# Shaping a minibinder for the ADP-ribose pyrophosphatase YjhB

The target is YjhB, a putative ADP-ribose pyrophosphatase from Legionellales. Its site combines nonpolar side chains on helices and loops with several acidic patches.

Target sequence: MSQEDTYWLKLISEIQALAQNGLAYSSSEFDTQRYLRFREIAAEFASRFSTHSYEEINQLFSLEESYATPKLDVRSFVLQNNKLLLVKERSDGLWTLPGGFADVNESPSEAVVRETKEESGFDVSPLRLLALWDKLKHAHPPQWPHVYKCFFHCEIISGEKMENLEIAEIDFFRLDELPPLSTHRVTKKQLLRLYDMVFKENRTLFD

The binder has 70 residues, forming three helices and a short tail.

Starting sequence: SQSGREYTQEQKEFIASLMRKLKEKLRKERGEGGEEDAKEIDAQIENLLKSDDPRIFRKRIYLVNFYLND

Computed backbone of the complex, before any changes:
């Protein structure tokens, strides 16, 4: 992705976050109207670079409440017979690690167990946090909202492949024969780095 | 589930409308394979519209979030 796209995303995200925070804490109707206008301006900028219309983006922004903070995404890195567990998302037909956003009242390791079960059918035990990465520091397409990604080394303890409404296919792949990846969720460079970390060091990577 | 957070039917219909745009993009880009995925997107839309579970709503938002220059 171009650095120009990331530059614009950061500006749009900051304006949106300032507006969101202003709306969350303002008690003045005068200030509330100002923050609503800033949110609209952010949506207008974003619409110039997106297939979503201004109205669609402004409405997406209106779903965000309270203090703006990056979303926490969790991913499981599971090896079996030296092959990596991947799932094929129905939404883009591309492969990624099982995972998704953490919910309130669960720890990151609890979230990764739940997401792995829901998306693959496997019960897993988290062994180690391999990485905590800022999505904007890696070669993902620039996307709103801002996300931090947690990657756990997990091992299967029971269960079996189970397709669902979101996942079309579940399979294990050699790292030198990876399928087409959903790069907004995970990159090949990340998978190769995570694989190396499983075997070489007992530390966690971060940005 | 995430307690205390409820989404209105209007909000669900909005997300559903974005998911319908995603469905049509899949049909255009994937041919017959895209048709099967489009049927499953319809099932996800029905699940969204009928569910009171805020986790379902949040999962569907992630499908329709925007990218710059996508």
């Amino acid at each position: 992705m171009s650095q120009e796209d990331t530059y614009w995303l950061k500006l749009i995200s900051e304006i949106q976050a300032l507006a969101q925070n202003g709306l969350a804490y303002s008690s003045s109707e005068f200030d509330t109207q100002r923050y609503l206008r800033f949110r609209e301006i952010a949506a207008e900028f974003a619409s110039r670079f997106s297939t979503h219309s201004y109205e669609e983006i402004n409405q997406l922004f209106s779903l965000e409440e309270s203090y703006a903070t990056p979303k926490l995404d969790v991913r499981s890195f599971v090896l079996q017979n030296n092959k990596l567990l991947l799932v094929k998302e129905r939404s883009d037909g591309l492969w990624t690690l099982p995972g998704g956003f953490a919910d309130v009242n669960e720890s990151p390791s609890e979230a990764v167990v739940r997401e792995t079960k829901e998306e693959s059918g496997f019960d897993v035990s988290p062994l180690r946090l391999l990485a905590l990465w800022d999505k904007l520091k890696h070669a993902h397409p620039p996307q709103w909202p801002h996300v931090y990604k947690c990657f756990f080394h997990c091992e299967i303890i029971s269960g079996e492949k189970m397709e669902n409404l979101e996942i079309a296919e579940i399979d294990f792949f050699r790292l030198d024969e990876l399928p087409p990846l959903s790069t907004h969720r995970v990159t090949k460079k990340q998978l190769l780095r995570l694989y190396d970390m499983v075997f070489k060091e007992n530390r966690t990577l971060f940005d | 589930s995430q307690s205390g957070r409820e989404y209105t039917q209007e909000q669900k219909e909005f997300i559903a409308s974005l998911m319908r745009k995603l469905k049509e993009k899949l049909r255009k880009e994937r041919g017959e394979g895209g048709e099967e995925d489009a049927k499953e997107i319809d099932a996800q839309i029905e699940n969204l519209l009928k569910s009171d579970d805020p986790r379902i709503f949040r999962k569907r938002i992630y499908l329709v979030n925007f990218y710059l220059n996508d």

Every structure and binding outcome here is a computer prediction, not a measurement. Each round mutates the working design, meaning the best variant so far.

## The tail and the helix faces

Round 1 makes L68->R in the binder's tail, and the modelled interface deteriorates sharply. Leucine rests against target W8, L9 and F49, while the arginine variant cannot be placed reliably. A charge probably suits this greasy patch poorly, and leucine stays.

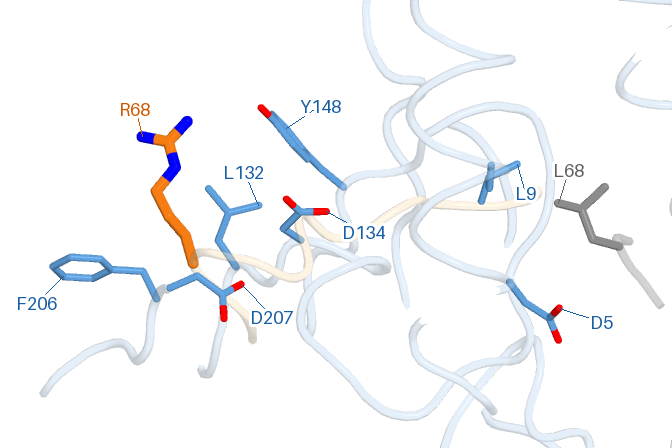
L68->R overlaid on the earlier pose, with the old side chain gray, the new one orange and target residues, including D5, L9 and Y148, blue. Here and below, any dashes link polar atoms that lie close in one sampled model; the description keeps to bonds found in a majority of the models.

Round 2 tries R58->L on helix 3, and predicted binding is weaker. Arginine forms a salt bridge with target D103, whereas leucine finds no lasting partner. The missing charge pair is the likely cost, so arginine remains.

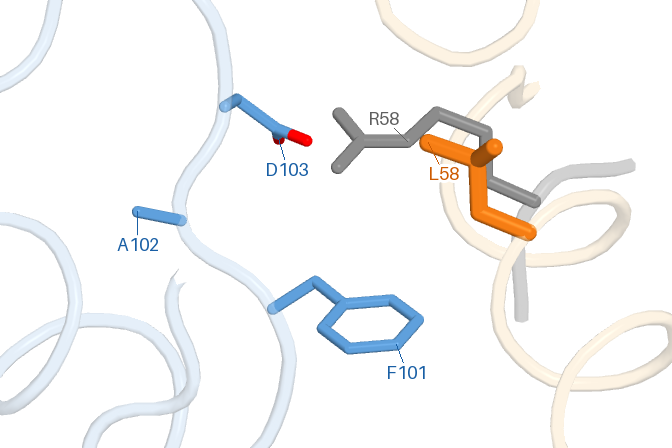
R58->L beside target F101, A102 and D103.

In round 3, F14->S on helix 1 is predicted to be damaging. The ring lies across target E56, Q59 and L60, but serine only grazes Q59, apparently too small and polar to cover this surface. The mutation is dropped.

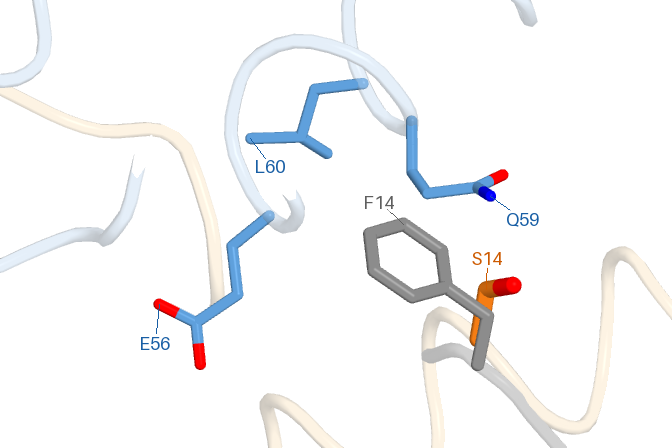
F14->S beside target E56, Q59 and L60.

Round 4 makes L18->A, one turn along, and predicted binding is much weaker. Leucine contacts target E56 and L60, and with alanine the binder has no dependable placement. A lone methyl group may offer too little nonpolar surface, and leucine is retained.

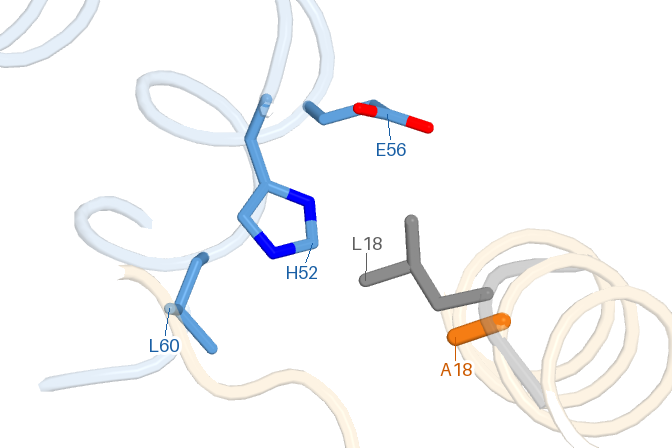
L18->A beside target H52, E56 and L60.

## The target's acidic patches

Round 5 brings D37->V to helix 2, and the modelled interface improves greatly. Aspartate only brushes target R90, while valine sits against target D92. Binder R30 also gains contact with target D92 and L94. Removing a negative charge near another aspartate plausibly relieves repulsion while adding packing. V37 joins the working design.

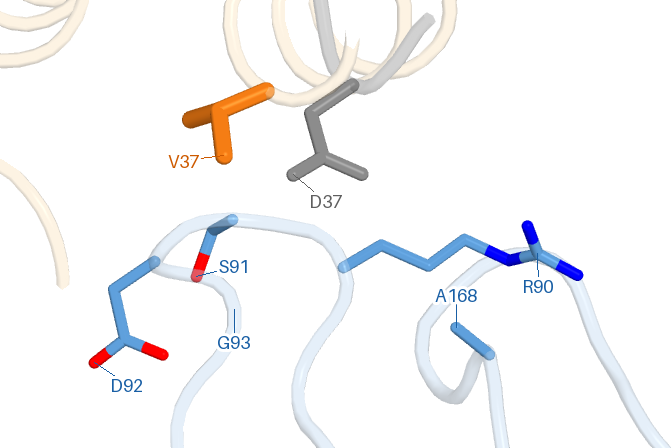
D37->V beside target R90, S91 and D92.

Round 6 pairs R58->L with K59->G on helix 3, and predicted binding is far weaker. Their salt bridges to target D103 and E118 vanish, and neither new residue holds a contact. Glycine may also loosen the helix, though it is not tested alone. Both mutations are discarded.

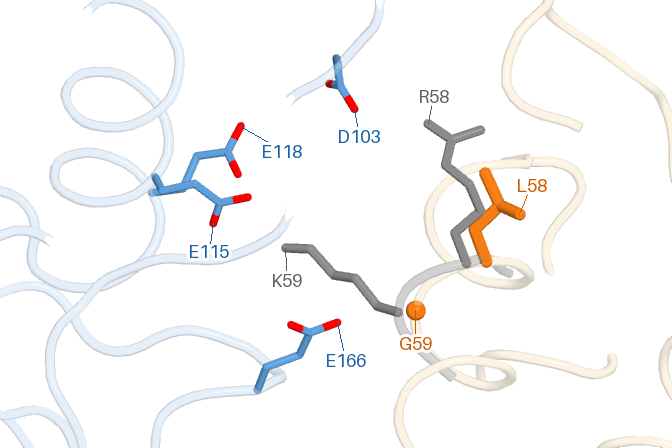
R58->L and K59->G with target D103, E115, E118 and E166.

## Where helix 3 meets the tail

Round 7 combines F66->M and N69->F, and the pair is predicted to be advantageous. Beforehand, binder F66 occupies a largely nonpolar patch including target A46, I57, F61 and W144, while binder N69 hydrogen-bonds to target D5. Afterwards, M66 lies against target H184 and R185, and F69 nestles among target L9, A46, F49 and P142 to W144.

The binder's end seems to rearrange, with a different ring now reaching target A46 and W144. Both mutations are carried forward, and neither can claim the gain alone.

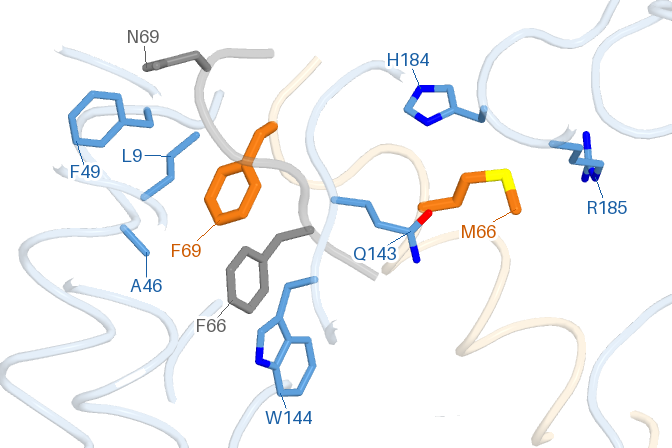
F66->M and N69->F, with the old binder overlaid on the new pose, near target F49, W144 and H184.

Round 8 tests N65->E on helix 3, leaving predicted binding about level. Glutamate keeps the contacts with target W144 and P145 and adds L60, but approaches the target's negative E64. Packing and repulsion may cancel, and the working design keeps asparagine.

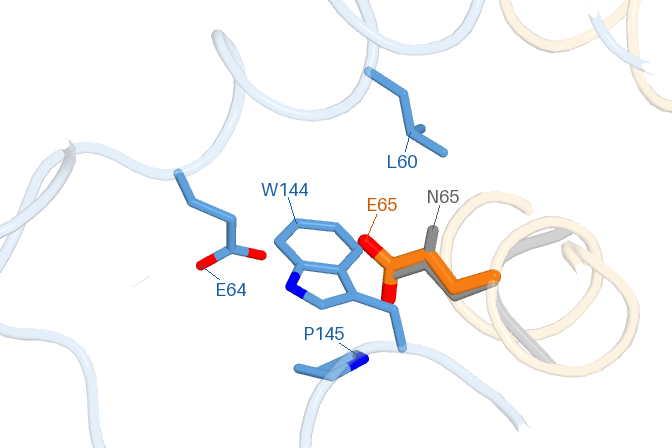
N65->E among target L60, E64, W144 and P145.

In round 9, the tail mutation F69->Y is predicted to be tolerated. Tyrosine keeps the phenylalanine's target neighbours except W144, suggesting that either ring fits and the hydroxyl adds little. F69 stays.

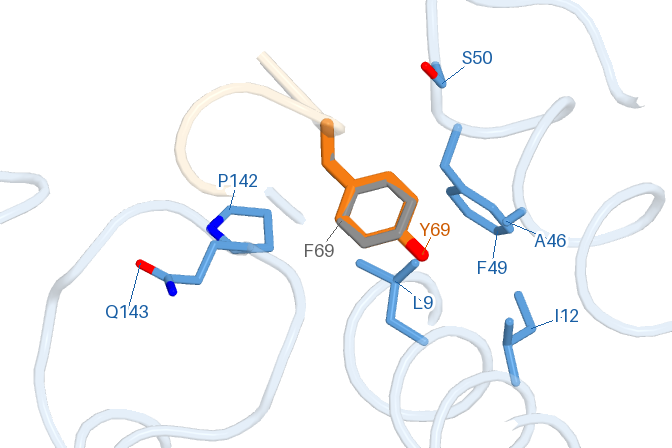
F69->Y among target L9, A46, F49 and P142.

## Across the helical surface

Round 10 makes I15->V on helix 1 with R58->P and L63->V on helix 3, and the modelled interface deteriorates badly. The binder shifts: position 15 loses its faint contacts, position 58 its bridge to target D103, and position 63 leaves target S91 to skim W144. Proline may distort the helix, but the effects cannot be separated. None is kept.

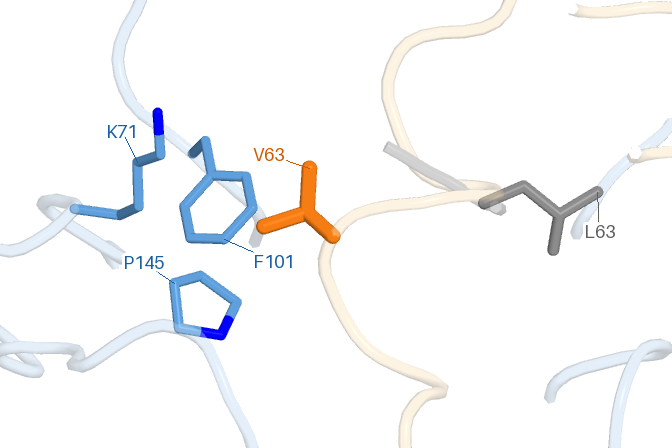
L63->V, with the old binder overlaid on the new pose, near target K71, F101 and P145.

Round 11 combines K21->Y on helix 1 with Y62->L and M66->P on helix 3, a set predicted to be severely damaging. The original residues supply a salt bridge to target E56, packing against F101 and a backbone hydrogen bond to H184, respectively. The variant has no trustworthy placement, so the cause is uncertain, although lost charge and a helix-breaking proline are both candidates. All three are dropped.

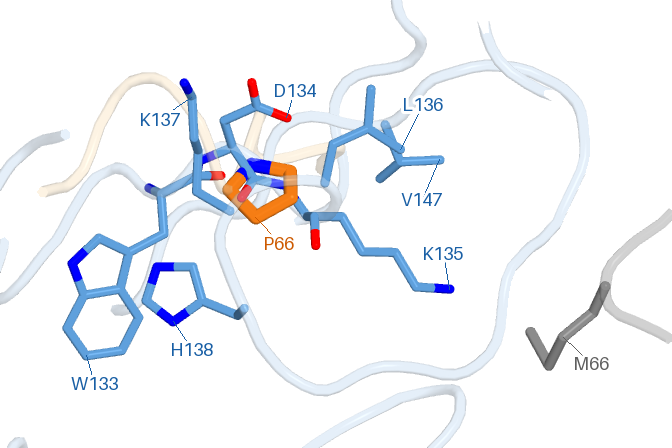
M66->P overlaid on the earlier pose, near target W133, K135 and H138.

With F14->L and Y62->D in round 12, predicted binding is essentially unchanged. Leucine still covers target E56 and Q59, though not L60. Aspartate stays against target F101 and adds a salt bridge to K71, perhaps offsetting the smaller side chains. The working design stands.

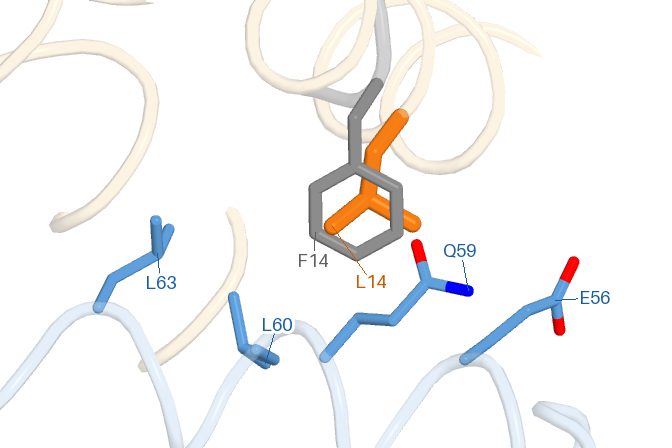
F14->L beside target E56, Q59, L60 and L63.

Round 13 pairs L18->F with L63->V, and the modelled interface holds steady. Phenylalanine adds target L60 to leucine's contacts with H52 and E56, while valine preserves the contact with target S91. This suggests that L63->V is not the main problem in round 10. Neither mutation is adopted.

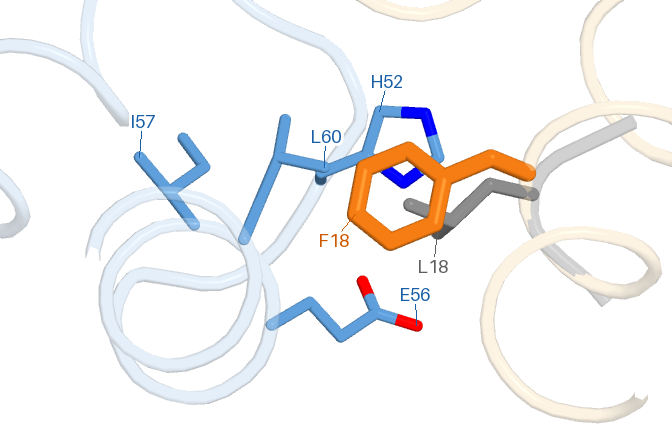
L18->F beside target H52, E56, I57 and L60.

Round 14 tries M66->W, and predicted binding weakens. The backbone hydrogen bond to target H184 survives, but the side chain trades target H184 and R185 for Q143. A bulky, rigid ring may fit here less easily than flexible methionine, which remains.

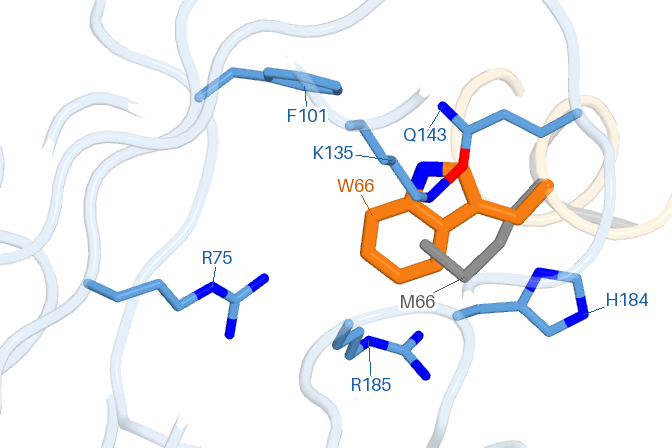
M66->W near target Q143, H184 and R185.

In round 15, F14->K and N65->F are together predicted to be damaging. Lysine keeps only target Q59 from the ring's former neighbours, while F65 adds target L60 to W144 and P145. Lost nonpolar cover at binder position 14 would echo round 3, though it is not isolated here. The pair is set aside.

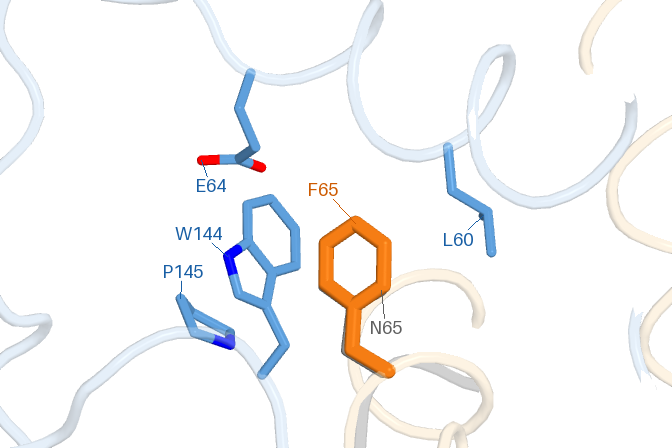
N65->F among target L60, E64, W144 and P145.

Round 16 makes R55->K on helix 3, which is predicted to be neutral. Arginine pairs with target E118 while lying near the positive R114, and lysine pairs with target D103 instead. One salt bridge seems to substitute for another, and arginine stays.

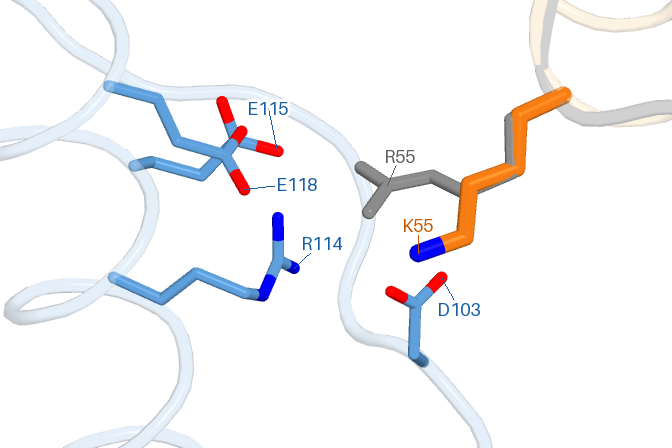
R55->K near target D103, R114 and E118.

Round 17 changes each helix, with L18->V, E40->G and I61->Y, and predicted binding is stronger. Valine gives up leucine's packing and only brushes target H52, and glycine loses glutamate's salt bridge to target R90. Where isoleucine touches just target L63, however, tyrosine also reaches L60, E64 and W144 and hydrogen-bonds to the L60 backbone. That broader contact plausibly outweighs the losses, although no variant tests it separately. All three are kept.

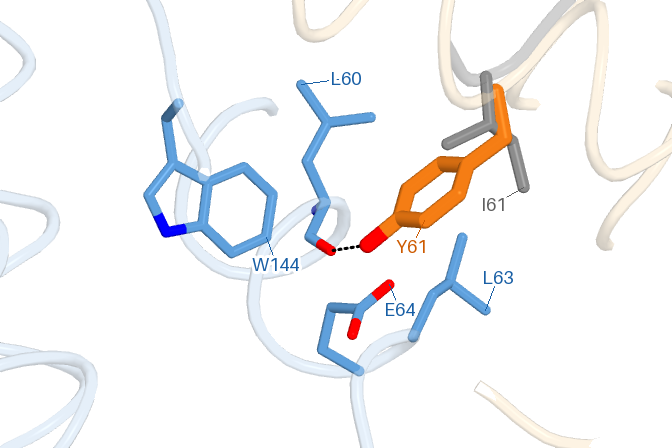
I61->Y among target L60, L63, E64 and W144.

## The whole interface

The best design overall carries L18->V, D37->V, E40->G, I61->Y, F66->M and N69->F. Its interface is modelled with confidence, and its predicted binding is far stronger than the starting design's.

Final sequence: SQSGREYTQEQKEFIASVMRKLKEKLRKERGEGGEEVAKGIDAQIENLLKSDDPRIFRKRYYLVNMYLFD

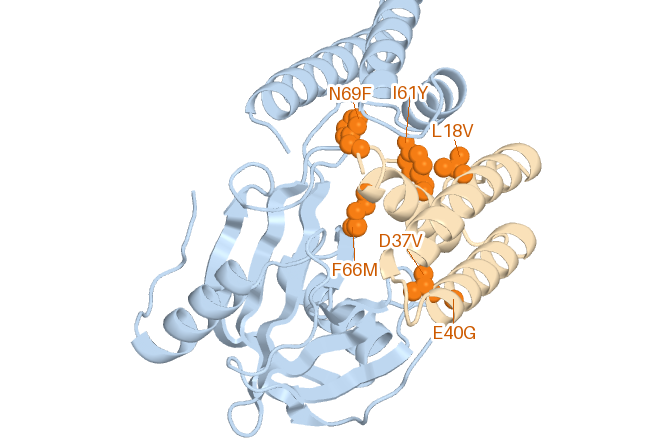
The final complex, with the target pale blue, the binder pale orange and side chains that differ from the start as orange spheres.

The predictions favor nonpolar cover for the target's helices and the loop around its W144. On the binder, that means leucine at 68, an aromatic ring at 69, and phenylalanine or perhaps leucine at 14. Tyrosine at 61 and flexible methionine at 66 also feature, though each arrives alongside other mutations.

Facing the acidic patches, the predictions prefer valine to aspartate at binder position 37, and positive side chains at 55, 58 and probably 59. They argue against arginine at 68, polar residues at 14, alanine at 18 and tryptophan at 66. On the evidence of combined mutations, proline and glycine are also best kept out of helix 3.